Side-chain variants of a nanobody against a putative restriction endonuclease domain-containing protein

The target is a bacterial putative restriction endonuclease domain-containing protein, modelled with this sequence: MIGPTRLHRYTYADYVALEQTSSTKHEFLDGEIYAMAGGSEEHSALCAQVLRLLGNAIGDRPCRVHTSDLRVYVESAGLATFPDGSVICGPLSQHEPSPTSTALNPTLLLEVTSDSSEDYDTGFKLEAYRSIPSLEEYVVVSHRERRITVHRRAPDRGWTATVGVRGGAVEVRSLGTTLTIDEVYRASAIC

The starting binder is a nanobody (VHH) of 123 residues: QVQLQESGGGLVQAGGSLRLSCTTSGFISSIPAMSWFRQAPGEEREFVGAISWSGDKTDYADSVKGRFTISRDNAKNTFYLQMNSLKTEDTAVYYCAAFAPDPPDPRRIFIYWGQGTQVTVSS

Co-folded model of the target and the binder:
């Protein structure tokens, strides 16, 4: 007899079985599987603009910028998810025996918030992403206002945050660039 | 709620074949995938293979690739596992499974299991 579904824990193999044949993406979190909602037209446009700006900033760095099609596995949190963007510098480290490309070692992660994800992106995901040894920065782009928060690894295992708002900018040190808030939101209806 | 019923298990000699069936019933409009799993005594549940709802994508465990084939008949709400070139290692209880939304929280995916059907491969 099985109790409430919240007490059931699925294996990573169960999650992979679903992901191999599903037409939609799912997130795995500590034995639970969740459908990921599609983004709005505005969310999609904002993701594309940020990814373009990050891609322009790469220059000669040995880095690649990835869309939300690259799964990232956070080992210590038991989390498999699809960030809105990721930057991987140097050789890709993959979670095996995963049958699809699943990255372990992002240098930078991007999330553009939504009504359904905002508390998650600023709470649990922040804590989970801080545990990724390779991660230098976590960039959160607000869907409510012209606001970008960059969480940055500090030398002594701590993390700091800087916030850019309308008329301002925020540094992305891992890529040697600055994101100008008004350029990120240039085509957005967000005031 | 999705309900699943397996049939077609039994005793077969090594090198033989069996076809398992999984009949689905209940509310199934949002099933992203269907799978077969197996469990031998004292072992953990093992993935065997999966098929998308549309039937156009399949995946198999390495241990069964080339020997097992998953198919479906949407008109009959039936899902099949064709097992050929059976080995004694294939002896297990076979379960079909459906990945479907949990009614209270449609974002959460629940795995619905059948009761299982025994497959025994003798040498």
């Amino acid at each position: 007899m099985i109790g409430p579904t919240r007490l059931h824990r699925y294996t990573y193999a169960d999650y992979v079985a679903l992901e191999q044949t599903s037409s939609t993406k799912h997130e795995f979190l500590d034995g639970e599987i969740y459908a990921m909602a599609g983004g709005s037209e505005e969310h999609s446009a904002l993701c594309a603009q940020v990814l373009r700006l990050l891609g322009n900033a790469i220059g000669d760095r040995p880095c690649r910028v990835h869309t939300s099609d690259l799964r990232v596995y956070v080992e210590s949190a038991g989390l498999a998810t699809f960030p809105d963007g990721s930057v991987i510098c140097g050789p890709l480290s993959q979670h095996e025996p995963s049958p699809t490309s699943t990255a372990l070692n992002p240098t930078l992660l991007l999330e553009v918030t939504s009504d359904s994800s905002e508390d998650y992106d600023t709470g649990f995901k922040l804590e989970a992403y801080r545990s990724i040894p390779s991660l230098e920065e976590y960039v959160v782009v607000s869907h409510r206002e012209r606001r970008i928060t960059v969480h940055r690894r500090a030398p002594d295992r701590g993390w700091t945050a800087t916030v850019g708002v309308r008329g301002g900018a925020v540094e992305v040190r891992s890529l040697g660039t600055t994101l100008t808030i008004d350029e990120v939101y240039r085509a957005s209806a967000i005031c | 709620q999705v309900q699943l019923q397996e049939s077609g298990g039994g005793l077969v000699q090594a090198g033989g074949s069996l076809r398992l069936s999984c009949t689905t019933s209940g509310f199934i409009s949002s099933i992203p995938a269907m799978s077969w799993f197996r469990q031998a005594p004292g072992e953990e549940r093992e993935f065997v293979g999966a098929i998308s709802w549309s039937g156009d994508k399949t995946d198999y465990a390495d241990s069964v690739k080339g020997r097992f084939t998953i198919s479906r008949d949407n008109a009959k709400n039936t899902f099949y596992l064709q097992m050929n070139s059976l080995k004694t290692e294939d002896t297990a209880v076979y379960y079909c499974a459906a990945f479907a939304p949990d009614p209270p929280d449609p974002r959460r995916i629940f795995i619905y299991w059948g009761q299982g059907t025994q497959v025994t491969v003798s040498s």

Numbering runs sequentially along each chain and follows no antibody scheme. The site on the target combines a helix bearing Asp14, Ala17, Leu18, Gln20 and Thr21, strand residues including His26 and Ile33 to Ala35, and a loop around Tyr10. The nanobody meets the helix with its framework and all three complementarity-determining regions (CDRs), while CDR3 also reaches the strand and loop residues.

All structures are predicted, and every verdict on binding is computed from their interfaces rather than measured. Each round compares a variant with the parent, the best design up to that point.

Round 1. In silico, Ile109Asp should lower affinity for the target. In the parent, CDR3 residue Ile109 rests against target His26 and Ile33 and forms a main-chain hydrogen bond with the latter. The variant cannot be placed reliably on the target, so its contacts are unknown. A charged carboxylate is probably costly to bury where a hydrocarbon side chain sits. The parent is kept.

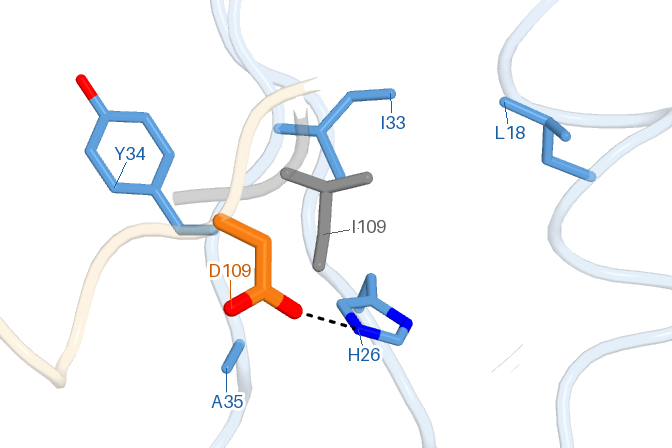
Ile109Asp, with the old side chain in gray, the new one in orange, and target Leu18, His26, Ile33, Tyr34 and Ala35 in blue. Throughout, dashed lines are the polar contacts of just the one model drawn; some don't hold up in repeat predictions, and the text doesn't count them.

Round 2. The predicted affinity of the Lys57Gln variant, set against the parent, comes out behind. Lys57 in CDR2 lies against Thr21 of the target helix, and the variant has no dependable binding geometry. The loss could reflect lysine's long aliphatic stem or its charge, although the parent shows no salt bridge here.

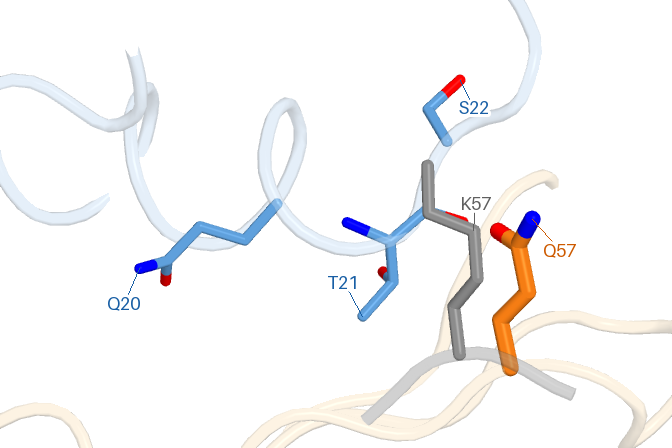
Lys57Gln beside target Gln20, Thr21 and Ser22.

Round 3. Under Lys57Gln and Phe99Leu together, the interface is expected to become weaker. The parent's Lys57 touches target Thr21, and Phe99 in CDR3 covers target Leu18. The variant's placement is uncertain. Since Lys57Gln is already unfavorable alone, the result says little about leucine at position 99.

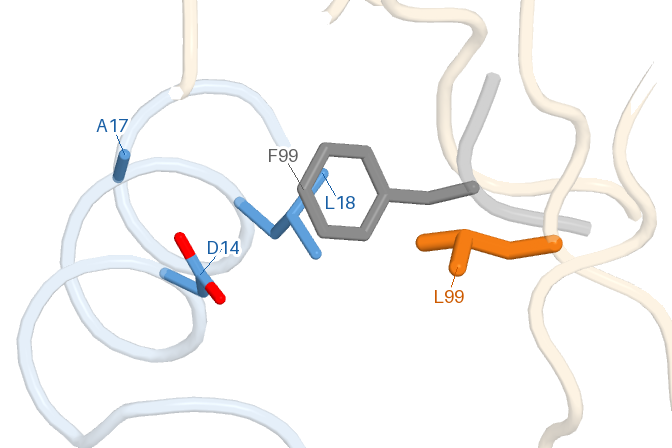
Phe99Leu beside target Asp14, Ala17 and Leu18.

Round 4. Ser52Thr makes predicted binding weaker. Ser52 is another CDR2 residue set against target Thr21. Threonine keeps the hydroxyl but adds a methyl branch near the backbone, which may crowd this contact, though there is no trustworthy model of the variant complex to confirm it.

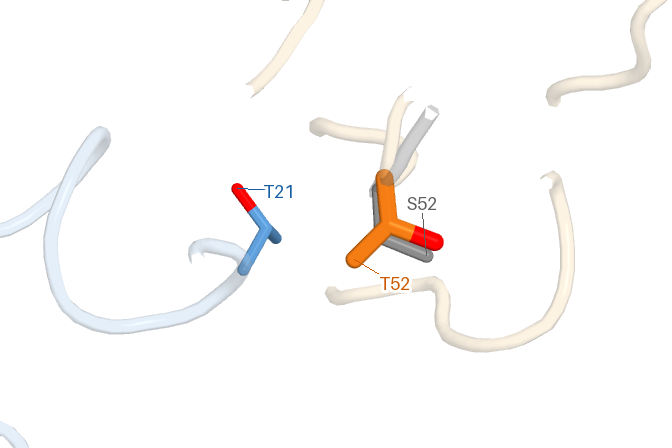
Ser52Thr beside target Thr21.

Round 5. Following Arg107Tyr and Ile111Leu, computed affinity decreases relative to the parent. Both original CDR3 residues hydrogen-bond through their main chains, Arg107 to the backbone of target Ala35 and Ile111 to target Tyr10. Ile111 also sits against target Tyr10 and Asp14. New side-chain shapes could disturb this arrangement, but the variant has no well-defined placement and neither mutation can be singled out. The starting design remains the parent.

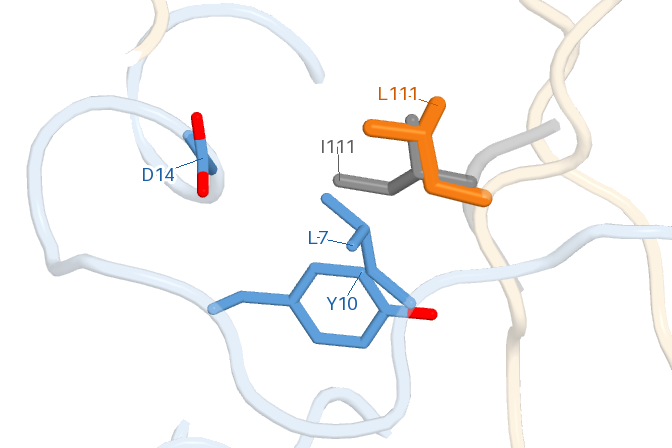
Ile111Leu beside target Leu7, Tyr10 and Asp14.

Round 6. In silico, Phe99Tyr should raise affinity for the target. The ring still covers target Leu18, and the added hydroxyl forms a hydrogen bond to the backbone of target Asp14. Gaining a polar anchor while preserving the packing plausibly explains the result, even though binder Arg108 loses its hydrogen bond to target Tyr34. Tyr99 is carried forward.

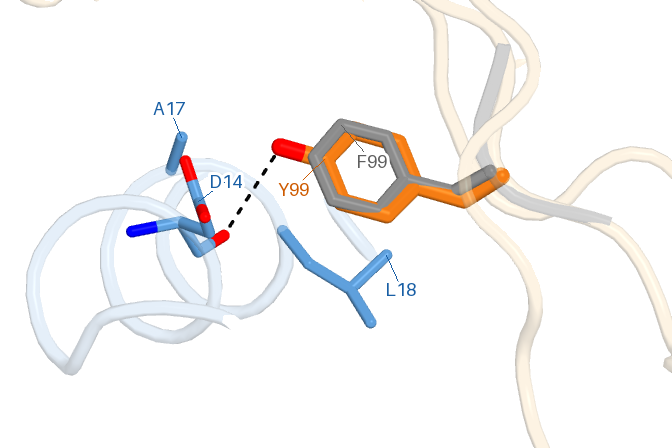
Phe99Tyr beside target Asp14, Ala17 and Leu18.

Round 7. The modelled affinity of the Arg107Lys variant comes out about even with the parent's. Either residue bonds to target Ala35 backbone to backbone, an interaction that needs no guanidinium group. Binder Phe37 loses contact with target Ala17 at no evident cost. The parent keeps Arg107.

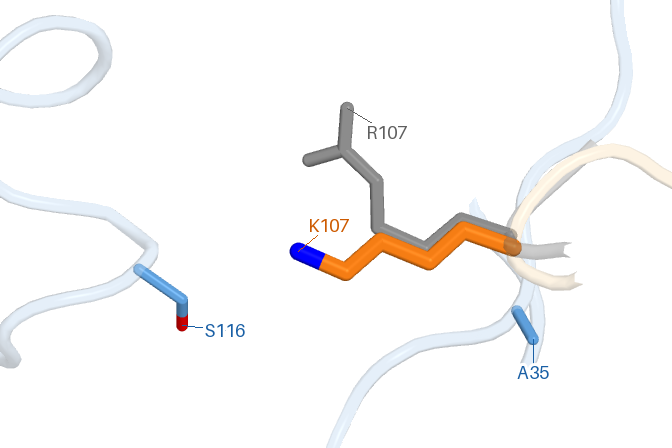
Arg107Lys beside target Ala35 and Ser116.

Round 8. Under Arg108Lys and Ile109Val, the interface is predicted to become weaker. In the current parent, Arg108 hydrogen-bonds to the backbone of target Thr5 and lies along target Leu7 and Tyr34; lysine retains only the Tyr34 contact. Val109 preserves the packing and main-chain bond with target Ile33 but exchanges target His26 for Leu18. The shorter reach of either side chain could be responsible, and neither is adopted.

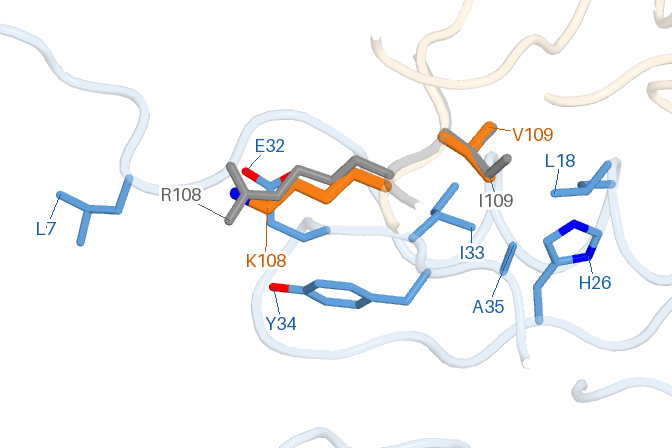
Arg108Lys and Ile109Val among target residues including Leu7, Leu18, His26, Ile33 and Tyr34.

Round 9. Ser52Thr with Arg108Asn makes computed binding far weaker. The pair alters the CDR2 contact with target Thr21 and the CDR3 contacts with target Thr5, Leu7 and Tyr34, and no reliable complex emerges. Asparagine is probably too short to stand in for arginine. However, Ser52Thr is itself unfavorable in an earlier parent, so the loss cannot be apportioned.

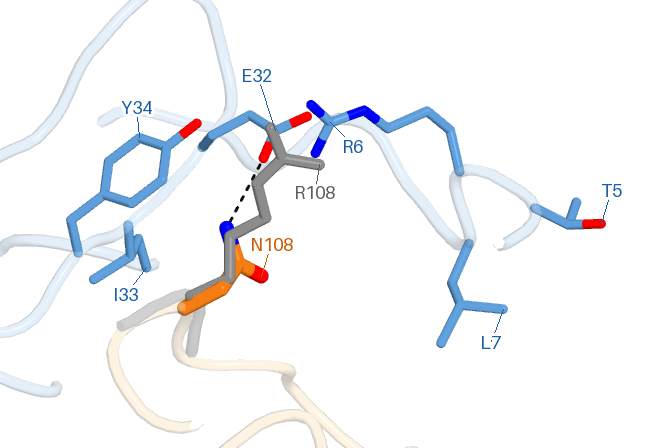
Arg108Asn near target residues including Thr5, Leu7 and Tyr34.

Round 10. Following Pro32Ile, predicted affinity increases greatly over the parent's. Pro32 in CDR1 only grazes target Leu18, Ser22 and His26, whereas isoleucine settles against Leu18. Binder Ile109 now also reaches that leucine, and binder Phe37 gains target Ala13. The larger aliphatic side chain seems to complete a hydrophobic cluster, and release from proline's backbone constraint may also help. Ile32 joins Tyr99 in the parent.

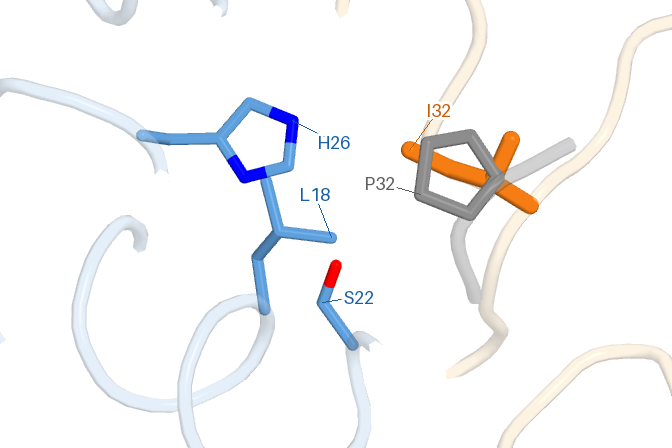
Pro32Ile beside target Leu18, Ser22 and His26.

Round 11. In silico, Ile51Val with Tyr99His should lower affinity sharply. CDR2 position 51 scarcely meets target Thr21 with either side chain. His99 still contacts target Leu18, but gives up the bond to the Asp14 backbone to touch and hydrogen-bond with target Tyr10. The nanobody shifts, separating its Ile32 from target Leu18 and its Phe37 from target Ala13 and Ala17. Histidine is the likelier cause, though it is not tested alone, and the parent stands.

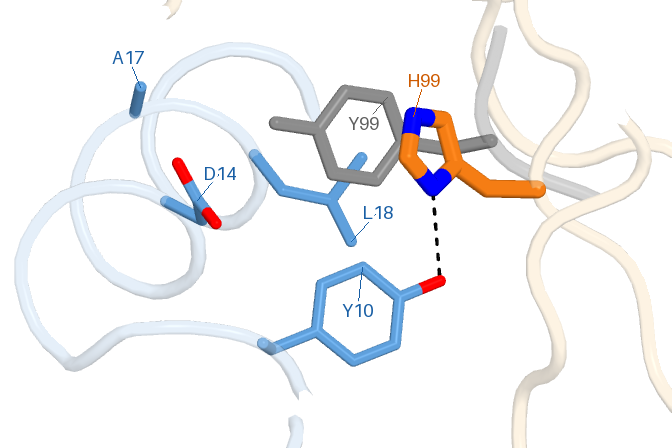
Tyr99His beside target Tyr10, Asp14, Ala17 and Leu18.

Round 12. The computed affinity of the Ile111Thr variant comes out far behind the parent's. Threonine keeps the main-chain bond to target Tyr10 and adds hydrogen bonds to that residue and the target Leu7 backbone, but isoleucine's packing against Tyr10 and Asp14 disappears. The nanobody moves, gaining contacts with target Arg6, Ser22 and His26. Meanwhile its framework Phe37 leaves target Ala13 and Ala17, and its Arg45 loses a salt bridge to target Asp14. The added polar bonds apparently cannot repay the lost hold on the helix.

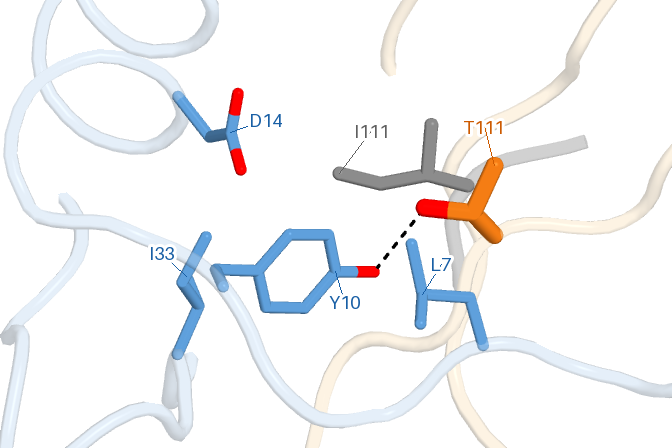
Ile111Thr beside target Leu7, Tyr10, Asp14 and Ile33.

Round 13. Under Asp102Glu and Phe110Met, both in CDR3, the interface is expected to become stronger. Asp102 has no consistent partner, while the longer glutamate lies against target Arg6, forms a salt bridge with it and hydrogen-bonds to target His8. Met110 contacts His8, as Phe110 does in this parent. Binder Tyr99 gains packing against target Asp14, and binder Ile109 loses target Leu18. This round alone cannot divide the credit, and both mutations are carried forward.

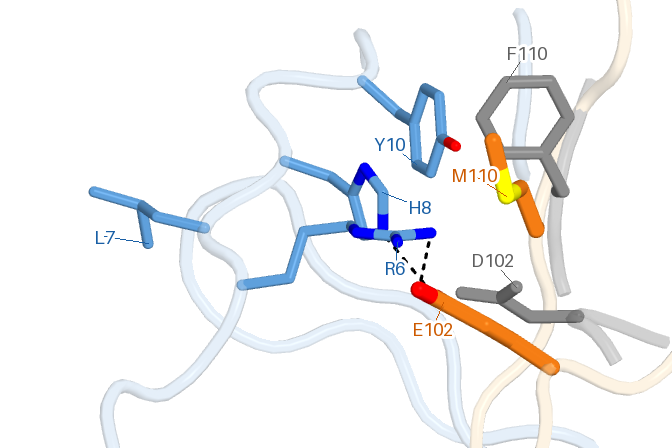
Asp102Glu and Phe110Met beside target Arg6, Leu7, His8 and Tyr10.

Round 14. Glu102Asp makes predicted binding little different, although the contacts with target Arg6 and His8 vanish. This reversion leaves Met110 in place, so it points to Phe110Met as the main source of the preceding gain. Flexible methionine may fit target His8 better than a rigid ring does, but the contacts do not explain the advantage. The parent retains Glu102.

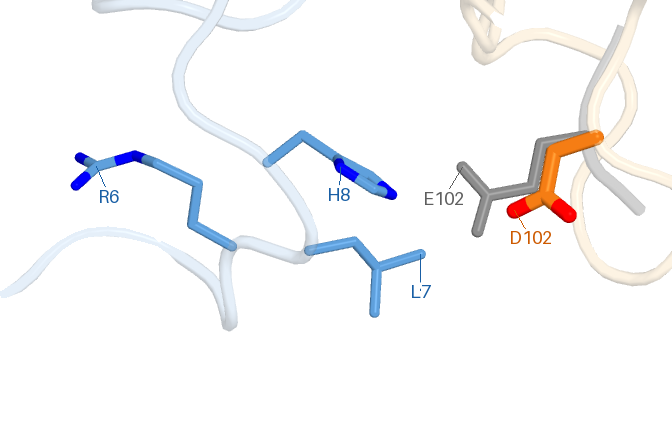
Glu102Asp beside target Arg6, Leu7 and His8.

Round 15. Following Thr58Val and Tyr99Trp, modelled affinity decreases greatly. CDR2 position 58 only brushes target Thr21 before and after. Trp99 spreads over target Tyr10, Leu18 and Ile33 but lacks tyrosine's hydrogen bond and packing with target Asp14. Binder Ile32 trades target Leu18 for Ser22 and His26, and binder Phe37 loses target Asp14 and Ala17. The bulky indole probably disrupts the fit around the helix, though a contribution from Val58 cannot be excluded.

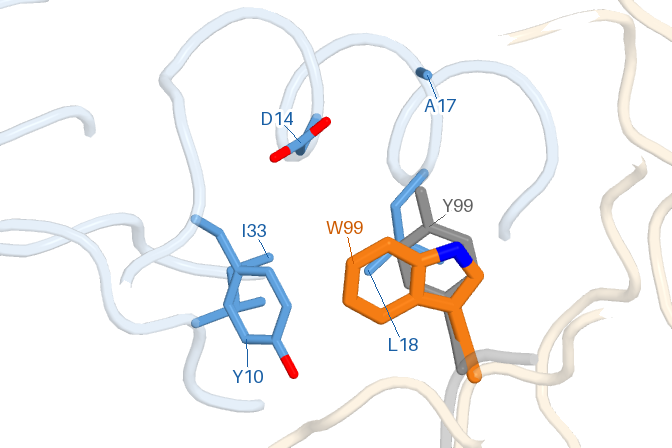
Tyr99Trp among target Tyr10, Asp14, Ala17, Leu18 and Ile33.

Round 16. In silico, Ala50Tyr with Ile111Phe should lower affinity severely. Ala50 in CDR2 makes glancing contact with target Ala17 and Thr21, while Ile111 fits against target Tyr10 and Asp14. Either new ring could overfill the available space, but the variant yields no credible placement from which to judge. The parent is unchanged.

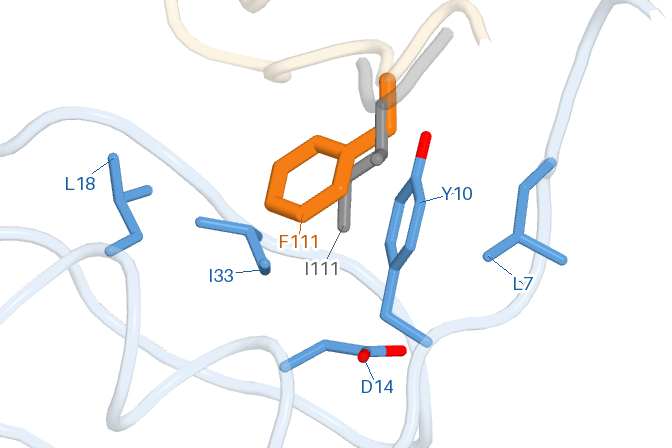
Ile111Phe among target Leu7, Tyr10, Asp14, Leu18 and Ile33.

The best design overall is that of round 13, which carries Pro32Ile, Phe99Tyr, Asp102Glu and Phe110Met. Its interface is modelled with confidence, and its predicted binding is far stronger than that of the starting design.

Its sequence is: QVQLQESGGGLVQAGGSLRLSCTTSGFISSIIAMSWFRQAPGEEREFVGAISWSGDKTDYADSVKGRFTISRDNAKNTFYLQMNSLKTEDTAVYYCAAYAPEPPDPRRIMIYWGQGTQVTVSS

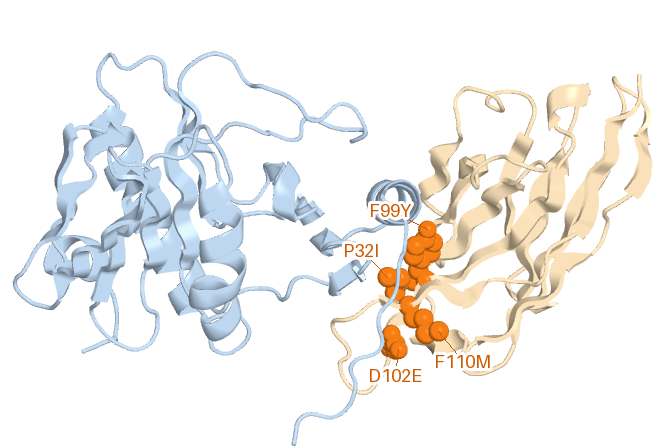
The final complex, with the target in pale blue, the binder in pale orange and the side chains that differ from the start as orange spheres.

The predictions favor a binder that fits closely around the target helix. Target Leu18 is best served by an aliphatic isoleucine at binder position 32 and a tyrosine at 99, whose hydroxyl also reaches the backbone of target Asp14. Binder Ile111 supplies nonpolar packing against target Tyr10 and Asp14. The framework supports this arrangement, with Phe37 and Phe47 against target Ala17 and Arg45 paired with target Asp14, although these positions are never varied. Opposite target Thr21, the small Ser52 and long Lys57 of CDR2 are preferred to their tested replacements.

Beyond the helix, the predictions favor a CDR3 that keeps its main-chain bonds to target Ile33 and Ala35, with hydrophobic Ile109, Met110 and probably Arg108. Binder position 107 accepts arginine or lysine, and position 102 either acidic residue. They disfavor a carboxylate at 109 and a small polar residue at 111. On the less direct evidence of paired mutations, they also disfavor histidine or tryptophan at 99 and aromatic bulk at both 50 and 111. An added hydrogen bond or salt bridge does not by itself promise stronger predicted binding, least of all when it comes at the expense of packing against the helix.